Designing a minibinder for holo-[acyl-carrier-protein] synthase

The target is holo-[acyl-carrier-protein] synthase from Eubacteriales.

Target sequence: MTGLGTDMIEIRRIEQALRRPAFAQRVFTQAERDWLDGQGNNLPQSAAGLFCAKEAVAKALGTGFRNGLNLKDIEISHTELGAPFVLHPHRNFLLSIAHCQSYATATAILLDGGNAE

Starting binder sequence: SPQLEYFKKEAQKAKEKGDIVAGSIELMVSVAEKTKNPNLKKQAIDAIESLLKKYYAAMKEYEESQ

Predicted starting complex, target first:
Amino acid sequence: MTGLGTDMIEIRRIEQALRRPAFAQRVFTQAERDWLDGQGNNLPQSAAGLFCAKEAVAKALGTGFRNGLNLKDIEISHTELGAPFVLHPHRNFLLSIAHCQSYATATAILLDGGNAE
Amino acid sequence: SPQLEYFKKEAQKAKEKGDIVAGSIELMVSVAEKTKNPNLKKQAIDAIESLLKKYYAAMKEYEESQ
């Protein structure tokens, strides 16, 4: 275990940001946008969850977004059972995403069980 | 550690309200208690402090918007 990060955001802030067409294109990968399009009425909560997950992963890497790392450089995907995981970067992460009616939160743990080879 | 016990109490309060942030705080406290890496321990403590600040701000804003 070599890094961790967490984030929280009010869902209404993401919902407002999504009203700008460029926001989703700047923040989410195409695969993530396709997944969000399938969420129906849960889209704002799901988008807030992905946003928090990207922020948490950046913090766990220890760099934040300062060194040219952008939100789109981090891709969150889901298993067949629906559990979220970090697809990019290819590092050994644990990821948890949760939301309620008003906010989303995420926690990322970089396990780094060995050298990246 | 008095700081970690404080965080546990805050997590318990959030848990009793059904606030999902409680799980994140509990996880970070567990990491801080178990790690021998001083940088990871500091990172966990800083994460809890940042999360609690955001949580309290969100709760205050919710109460003001009722």

Every structure and binding outcome here comes from prediction, and none has been measured.

The first candidate carries I20->W, in the binder's second helix. Its predicted binding strength is lower than that of the reference, the best design so far, which here is the starting sequence. I20 rests against target A98, H99, Y103 and T105, and its backbone hydrogen-bonds to Y103. With tryptophan, no reliable bound arrangement emerges, perhaps because the bulky ring does not fit this patch. The mutation is dropped.

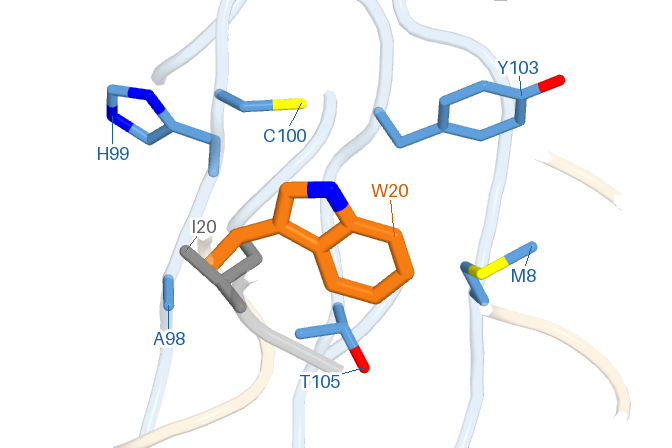
I20->W near target A98, H99, Y103 and T105, with the old side chain in gray, the new one in orange and target residues in blue. Here and below, any dashes link polar atoms that lie close in one sampled model; a bond that most other predictions lack is treated as absent in the text.

S24->Q, one turn along the same helix, is expected to improve binding. The binder's serine hydrogen-bonds only to target T107. Glutamine keeps that bond, lies against target T105, and adds hydrogen bonds to T105 and the backbone of A106. A longer polar side chain seems to reach more of the partners this strand offers, outweighing contacts lost by binder Q43 and L51. This candidate becomes the reference.

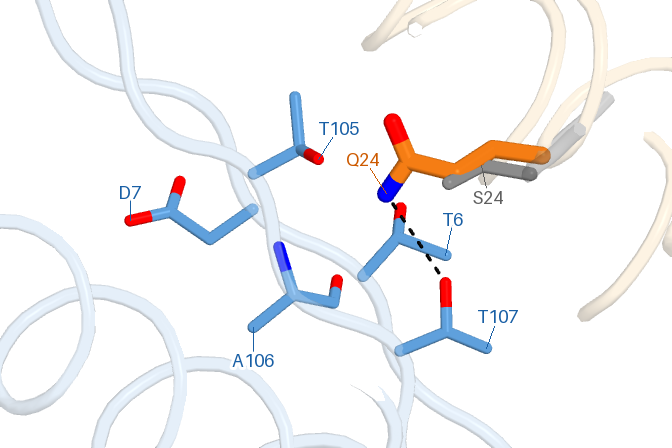
S24->Q with target T105, A106 and T107.

I20->V, applied to this binder, yields a much tighter predicted binder. Valine retains the contacts with target A98, H99 and Y103, including the backbone hydrogen bond, and trades T105 for C100. Binder Q24 also shifts its hydrogen bonds from target T105 and the A106 backbone to S96 and the T107 backbone. Removing one methyl group may let the helix settle more comfortably against the strands. V20 is carried forward.

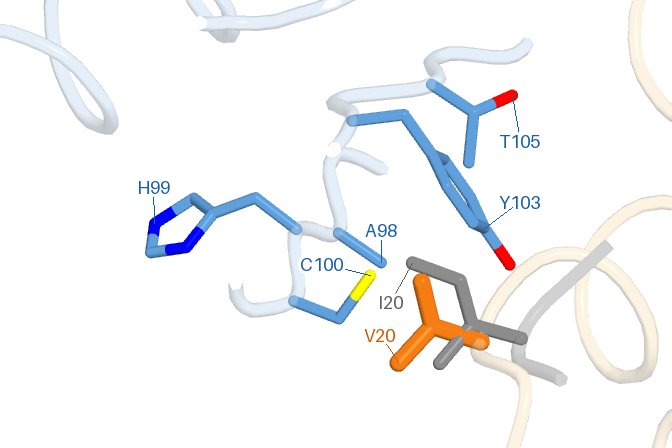
I20->V with target A98, H99, C100, Y103 and T105.

On this prediction, A44->L/A58->Y, both in the third helix, would make binding much weaker. L44 presses against target L4, which alanine only grazes. Y58 extends from target E10 to M8, S102 and Y103, and hydrogen-bonds to S102. Meanwhile, binder L27, V31 and L40 lose contact with target I109, L4 and G3, respectively. The added bulk may displace existing packing, though neither mutation can be blamed individually. Both are discarded.

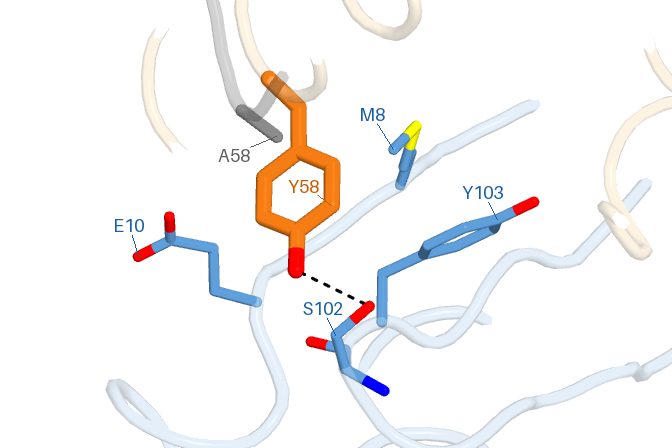
A58->Y with target M8, E10, S102 and Y103.

Per the model, binding after V31->I moves sharply downward relative to the reference. In the second helix, V31 touches target M1 and L4, whereas isoleucine touches M1 and I109. Binder Q24 and L27 also lose some of their hold around target A106 and T107. The extra methyl group may shift the helix enough to disturb contacts farther along it, so valine stays.

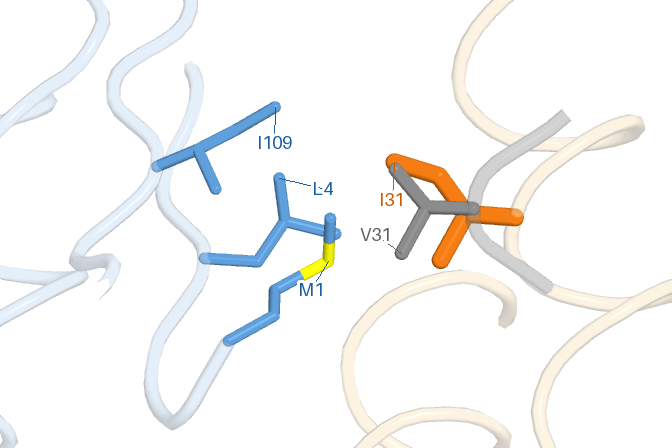
V31->I with target M1, L4 and I109.

Binding strength for the N37->D/L40->Y variant is predicted to be lower than for the reference. Binder N37, in a loop, only brushes target M1, and aspartate makes no lasting contact. In the third helix, L40 covers target M1 and G3, while tyrosine moves to T2 and L4. Binder Q43 gains a hydrogen bond to the target's L4 backbone, to no net benefit. The cost could come from the new charge, the larger ring or both, and the pair is set aside.

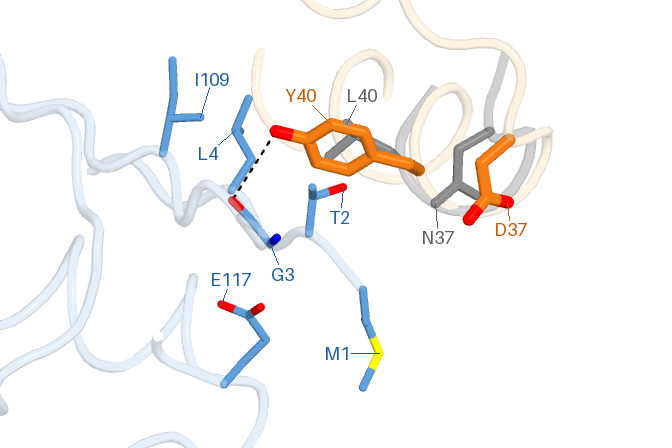
N37->D/L40->Y with target M1, T2, G3 and L4.

V21->L, in the second helix, is expected to weaken binding. Leucine preserves this position's backbone hydrogen bond to target Y103 but loses valine's side-chain packing there. Binder V20 also loses its own bond to Y103, and the salt bridge from binder E61 to target R12 disappears. Valine's compact shape appears better suited to holding this end of the helix against the tyrosine, and it is retained.

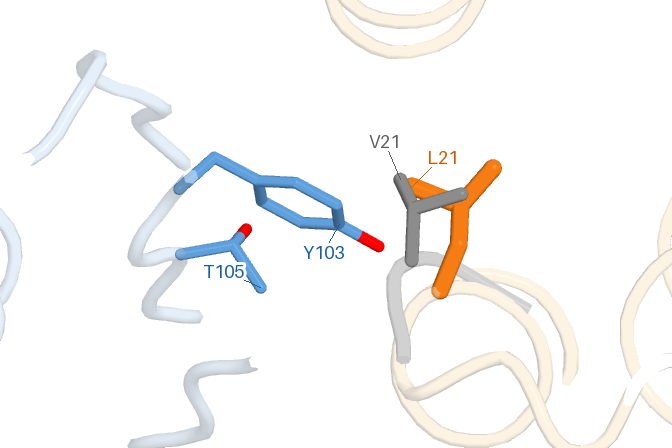
V21->L with target Y103 and T105.

The model suggests that V31->I/L51->Y, applied to the reference, yields a far looser binder. Before the change, V31 meets target M1 and L4, and L51 in the third helix meets target M8. Afterward, the binder cannot be placed with confidence. V31->I is already very costly alone, so this candidate says little about tyrosine at position 51. Neither mutation is kept.

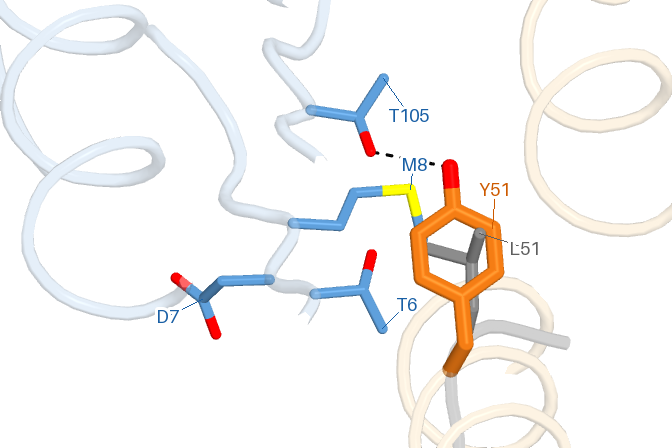
L51->Y with target T6, D7, M8 and T105.

On this prediction, V21->L/Q24->T would make binding much weaker. L21 again loses its packing with target Y103. Q24 hydrogen-bonds to target S96 and T107 and lies against T105 and A106, but threonine only skims T6, T105 and T107. Binder L27 and M28 lose contacts too. Threonine is probably too short to replace glutamine, although V21->L has a cost of its own. The reference is unchanged.

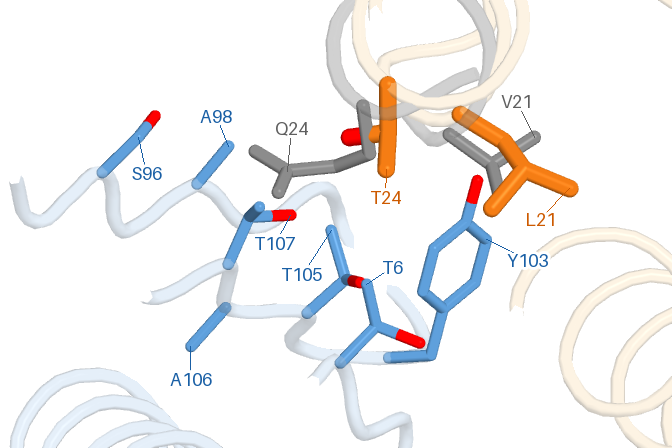
V21->L/Q24->T with target S96, Y103, T105, A106 and T107.

Per the model, binding after L27->N moves downward. From the second helix, L27 lies across target T107 and I109, while asparagine makes only a glancing contact with target S96. The two side chains are similar in size, but a polar amide is likely a poor partner for the nonpolar surface around I109. Leucine remains.

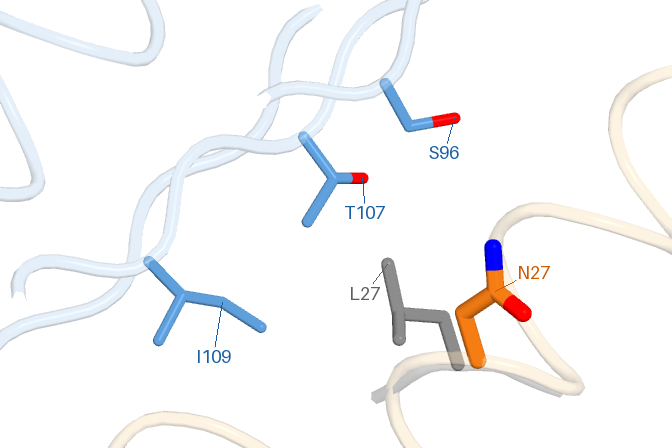
L27->N with target S96, T107 and I109.

Predicted binding strength for the V20->L variant is far below that of the reference. Leucine still reaches target A98, H99 and C100, but loses both the packing and the backbone hydrogen bond with Y103. Binder V21 also slips off Y103, and Q24 loses its bond to target S96. Since valine outperforms isoleucine, and both leucine and tryptophan fare poorly, the site seems to prefer a small side chain branched close to the backbone. V20 stays.

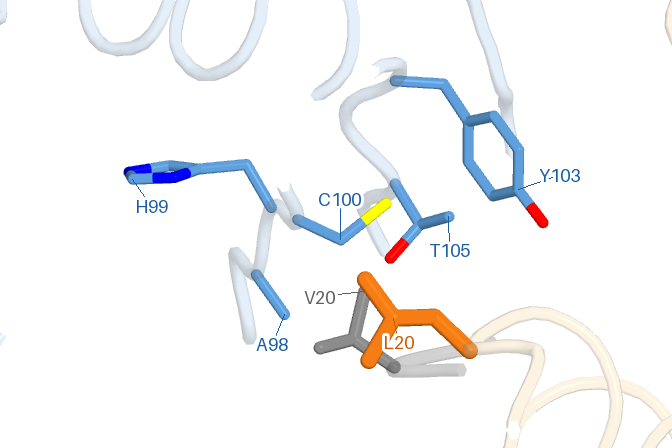
V20->L with target A98, H99, C100 and Y103.

L27->A is expected to weaken binding. Alanine gives up leucine's contacts with target T107 and I109 and forms no stable replacement. Together with the asparagine result, this suggests that the position needs both nonpolar character and enough length to reach the target's strand. The mutation is not adopted.

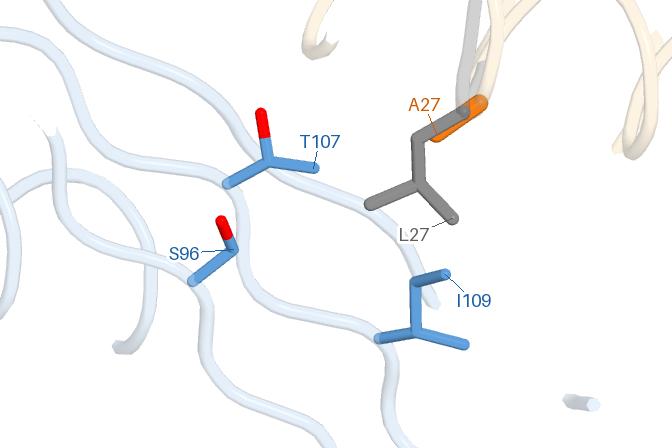
L27->A with target S96, T107 and I109.

Q24->T, applied alone, yields a much looser predicted binder. The hydrogen bonds to target S96 and T107 again give way to faint contacts, and binder M28 and Y55 lose their packing with target T6 and Y103, respectively. This mutation is therefore enough to cause a large drop without V21->L. As with the original serine, a short hydroxyl side chain seems unable to match glutamine's reach. The reference keeps Q24.

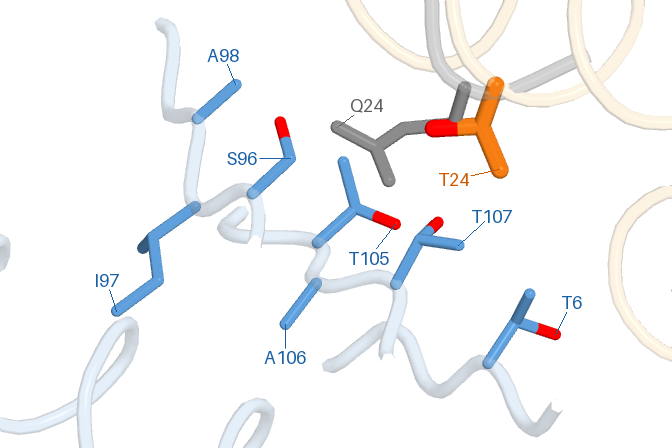
Q24->T with target T6, S96, T105, A106 and T107.

On this prediction, E61->R, late in the third helix, would make binding stronger. Glutamate forms a salt bridge with target R12 but sits near the like-charged target E10. Arginine reverses this, pairing with E10 while lying near R12. Each version has an attraction and a repulsion, so the contacts alone do not explain the gain, although arginine's length may allow a better pairing geometry. This candidate becomes the reference.

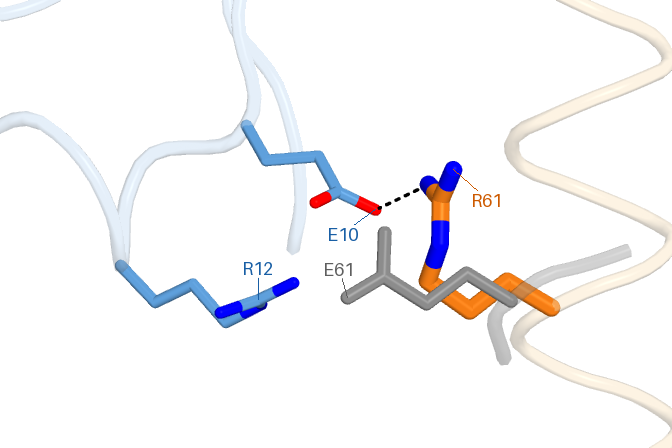
E61->R with target E10 and R12.

Per the model, binding after Q24->H/M59->I moves upward. Histidine maintains hydrogen bonds to target S96 and T107, and its ring lies against S96, I97, T105, A106 and T107, a broader footprint than glutamine's. In the third helix, M59 barely reaches target Y103 and isoleucine has no persistent contact, while nearby binder Y62 gains a hydrogen bond to target Q101 and packing with S102. The ring is a plausible source of the gain, but the mutations are not tested separately. Both are carried forward.

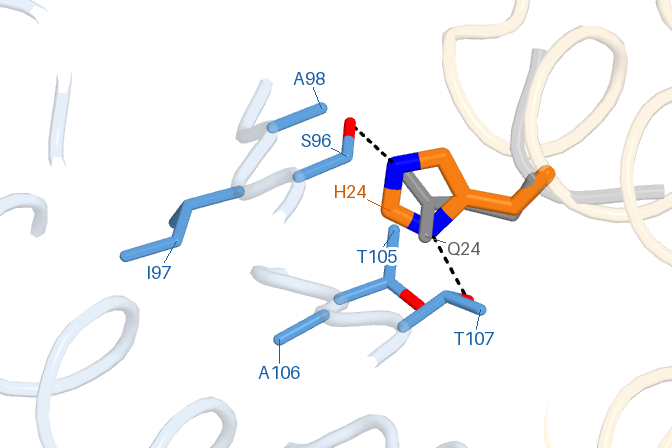
Q24->H with target S96, I97, T105, A106 and T107.

Binding strength for the A47->V variant is predicted to be much lower than for the reference. Alanine, in the third helix, only lightly touches target L4 and T6, and with valine the model finds no dependable complex. Light contact need not mean spare room: the branched side chain may crowd the target, and valine is also less favorable in a helix. A47 is retained.

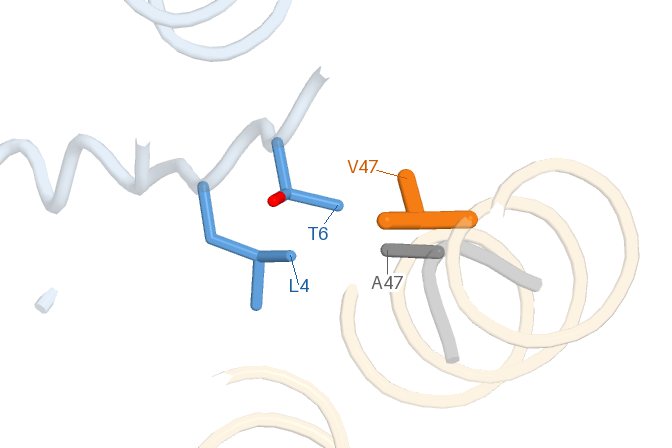
A47->V with target L4 and T6.

K54->L, also in the third helix, is expected to weaken binding greatly. Lysine forms a salt bridge with target D7 and lies along M8, despite being close to the positively charged target K59. With leucine, no trustworthy bound structure is obtained. Leucine would remove that repulsion but cannot pair with D7, which suggests that the salt bridge matters more. K54 stays.

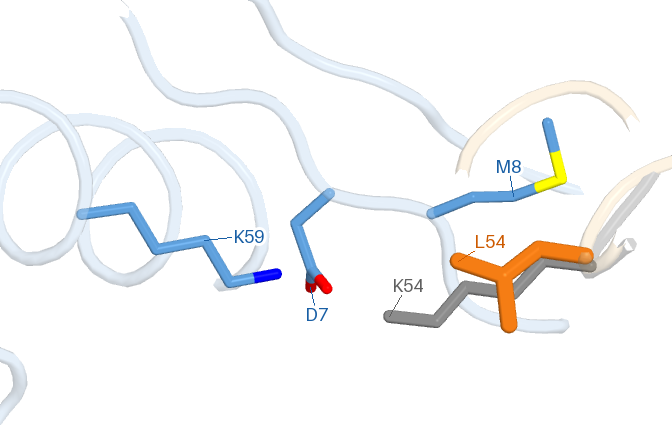
K54->L with target D7, M8 and K59.

The best design overall carries I20->V/S24->H/M59->I/E61->R. It is predicted to bind far better than the starting sequence, and its interface is modelled with confidence.

Final binder sequence: SPQLEYFKKEAQKAKEKGDVVAGHIELMVSVAEKTKNPNLKKQAIDAIESLLKKYYAAIKRYEESQ

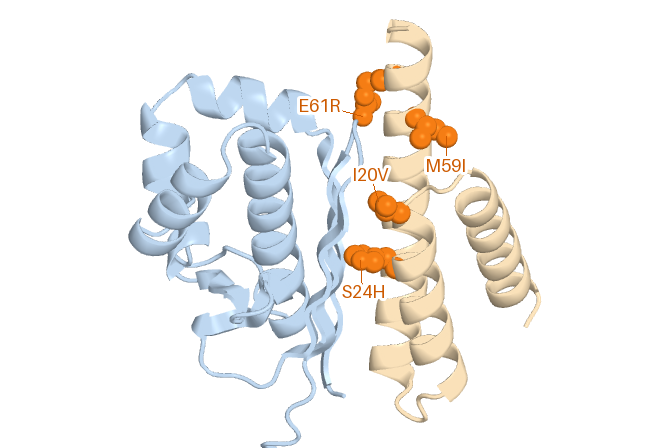
The whole final complex, with the target in pale blue, the binder in pale orange and the side chains that differ from the start as orange spheres.

The predictions favor a binder whose second helix fits closely against the target's strands. They prefer valine at binder positions 20 and 21, where the backbone hydrogen-bonds to target Y103, and at position 31, beside target M1 and L4. Position 24 calls for a polar side chain that reaches target S96 and T107, such as glutamine or the histidine of the best design. Position 27 needs a sizable nonpolar group against target I109. Binder M28, L40, L51 and Y55 supply further packing along target M1 to M8, though their individual contributions are not established.

In the third helix, the predictions favor a small alanine at position 47 and positive charges at positions 54 and 61, facing target D7 and E10. They argue against enlarging any of the three valines or A47, placing a short side chain at position 24, making position 27 small or polar, and giving up the salt bridge to D7. Added bulk tends to be costly here even when it creates new contacts, so a mutation is best judged by what happens across the whole interface.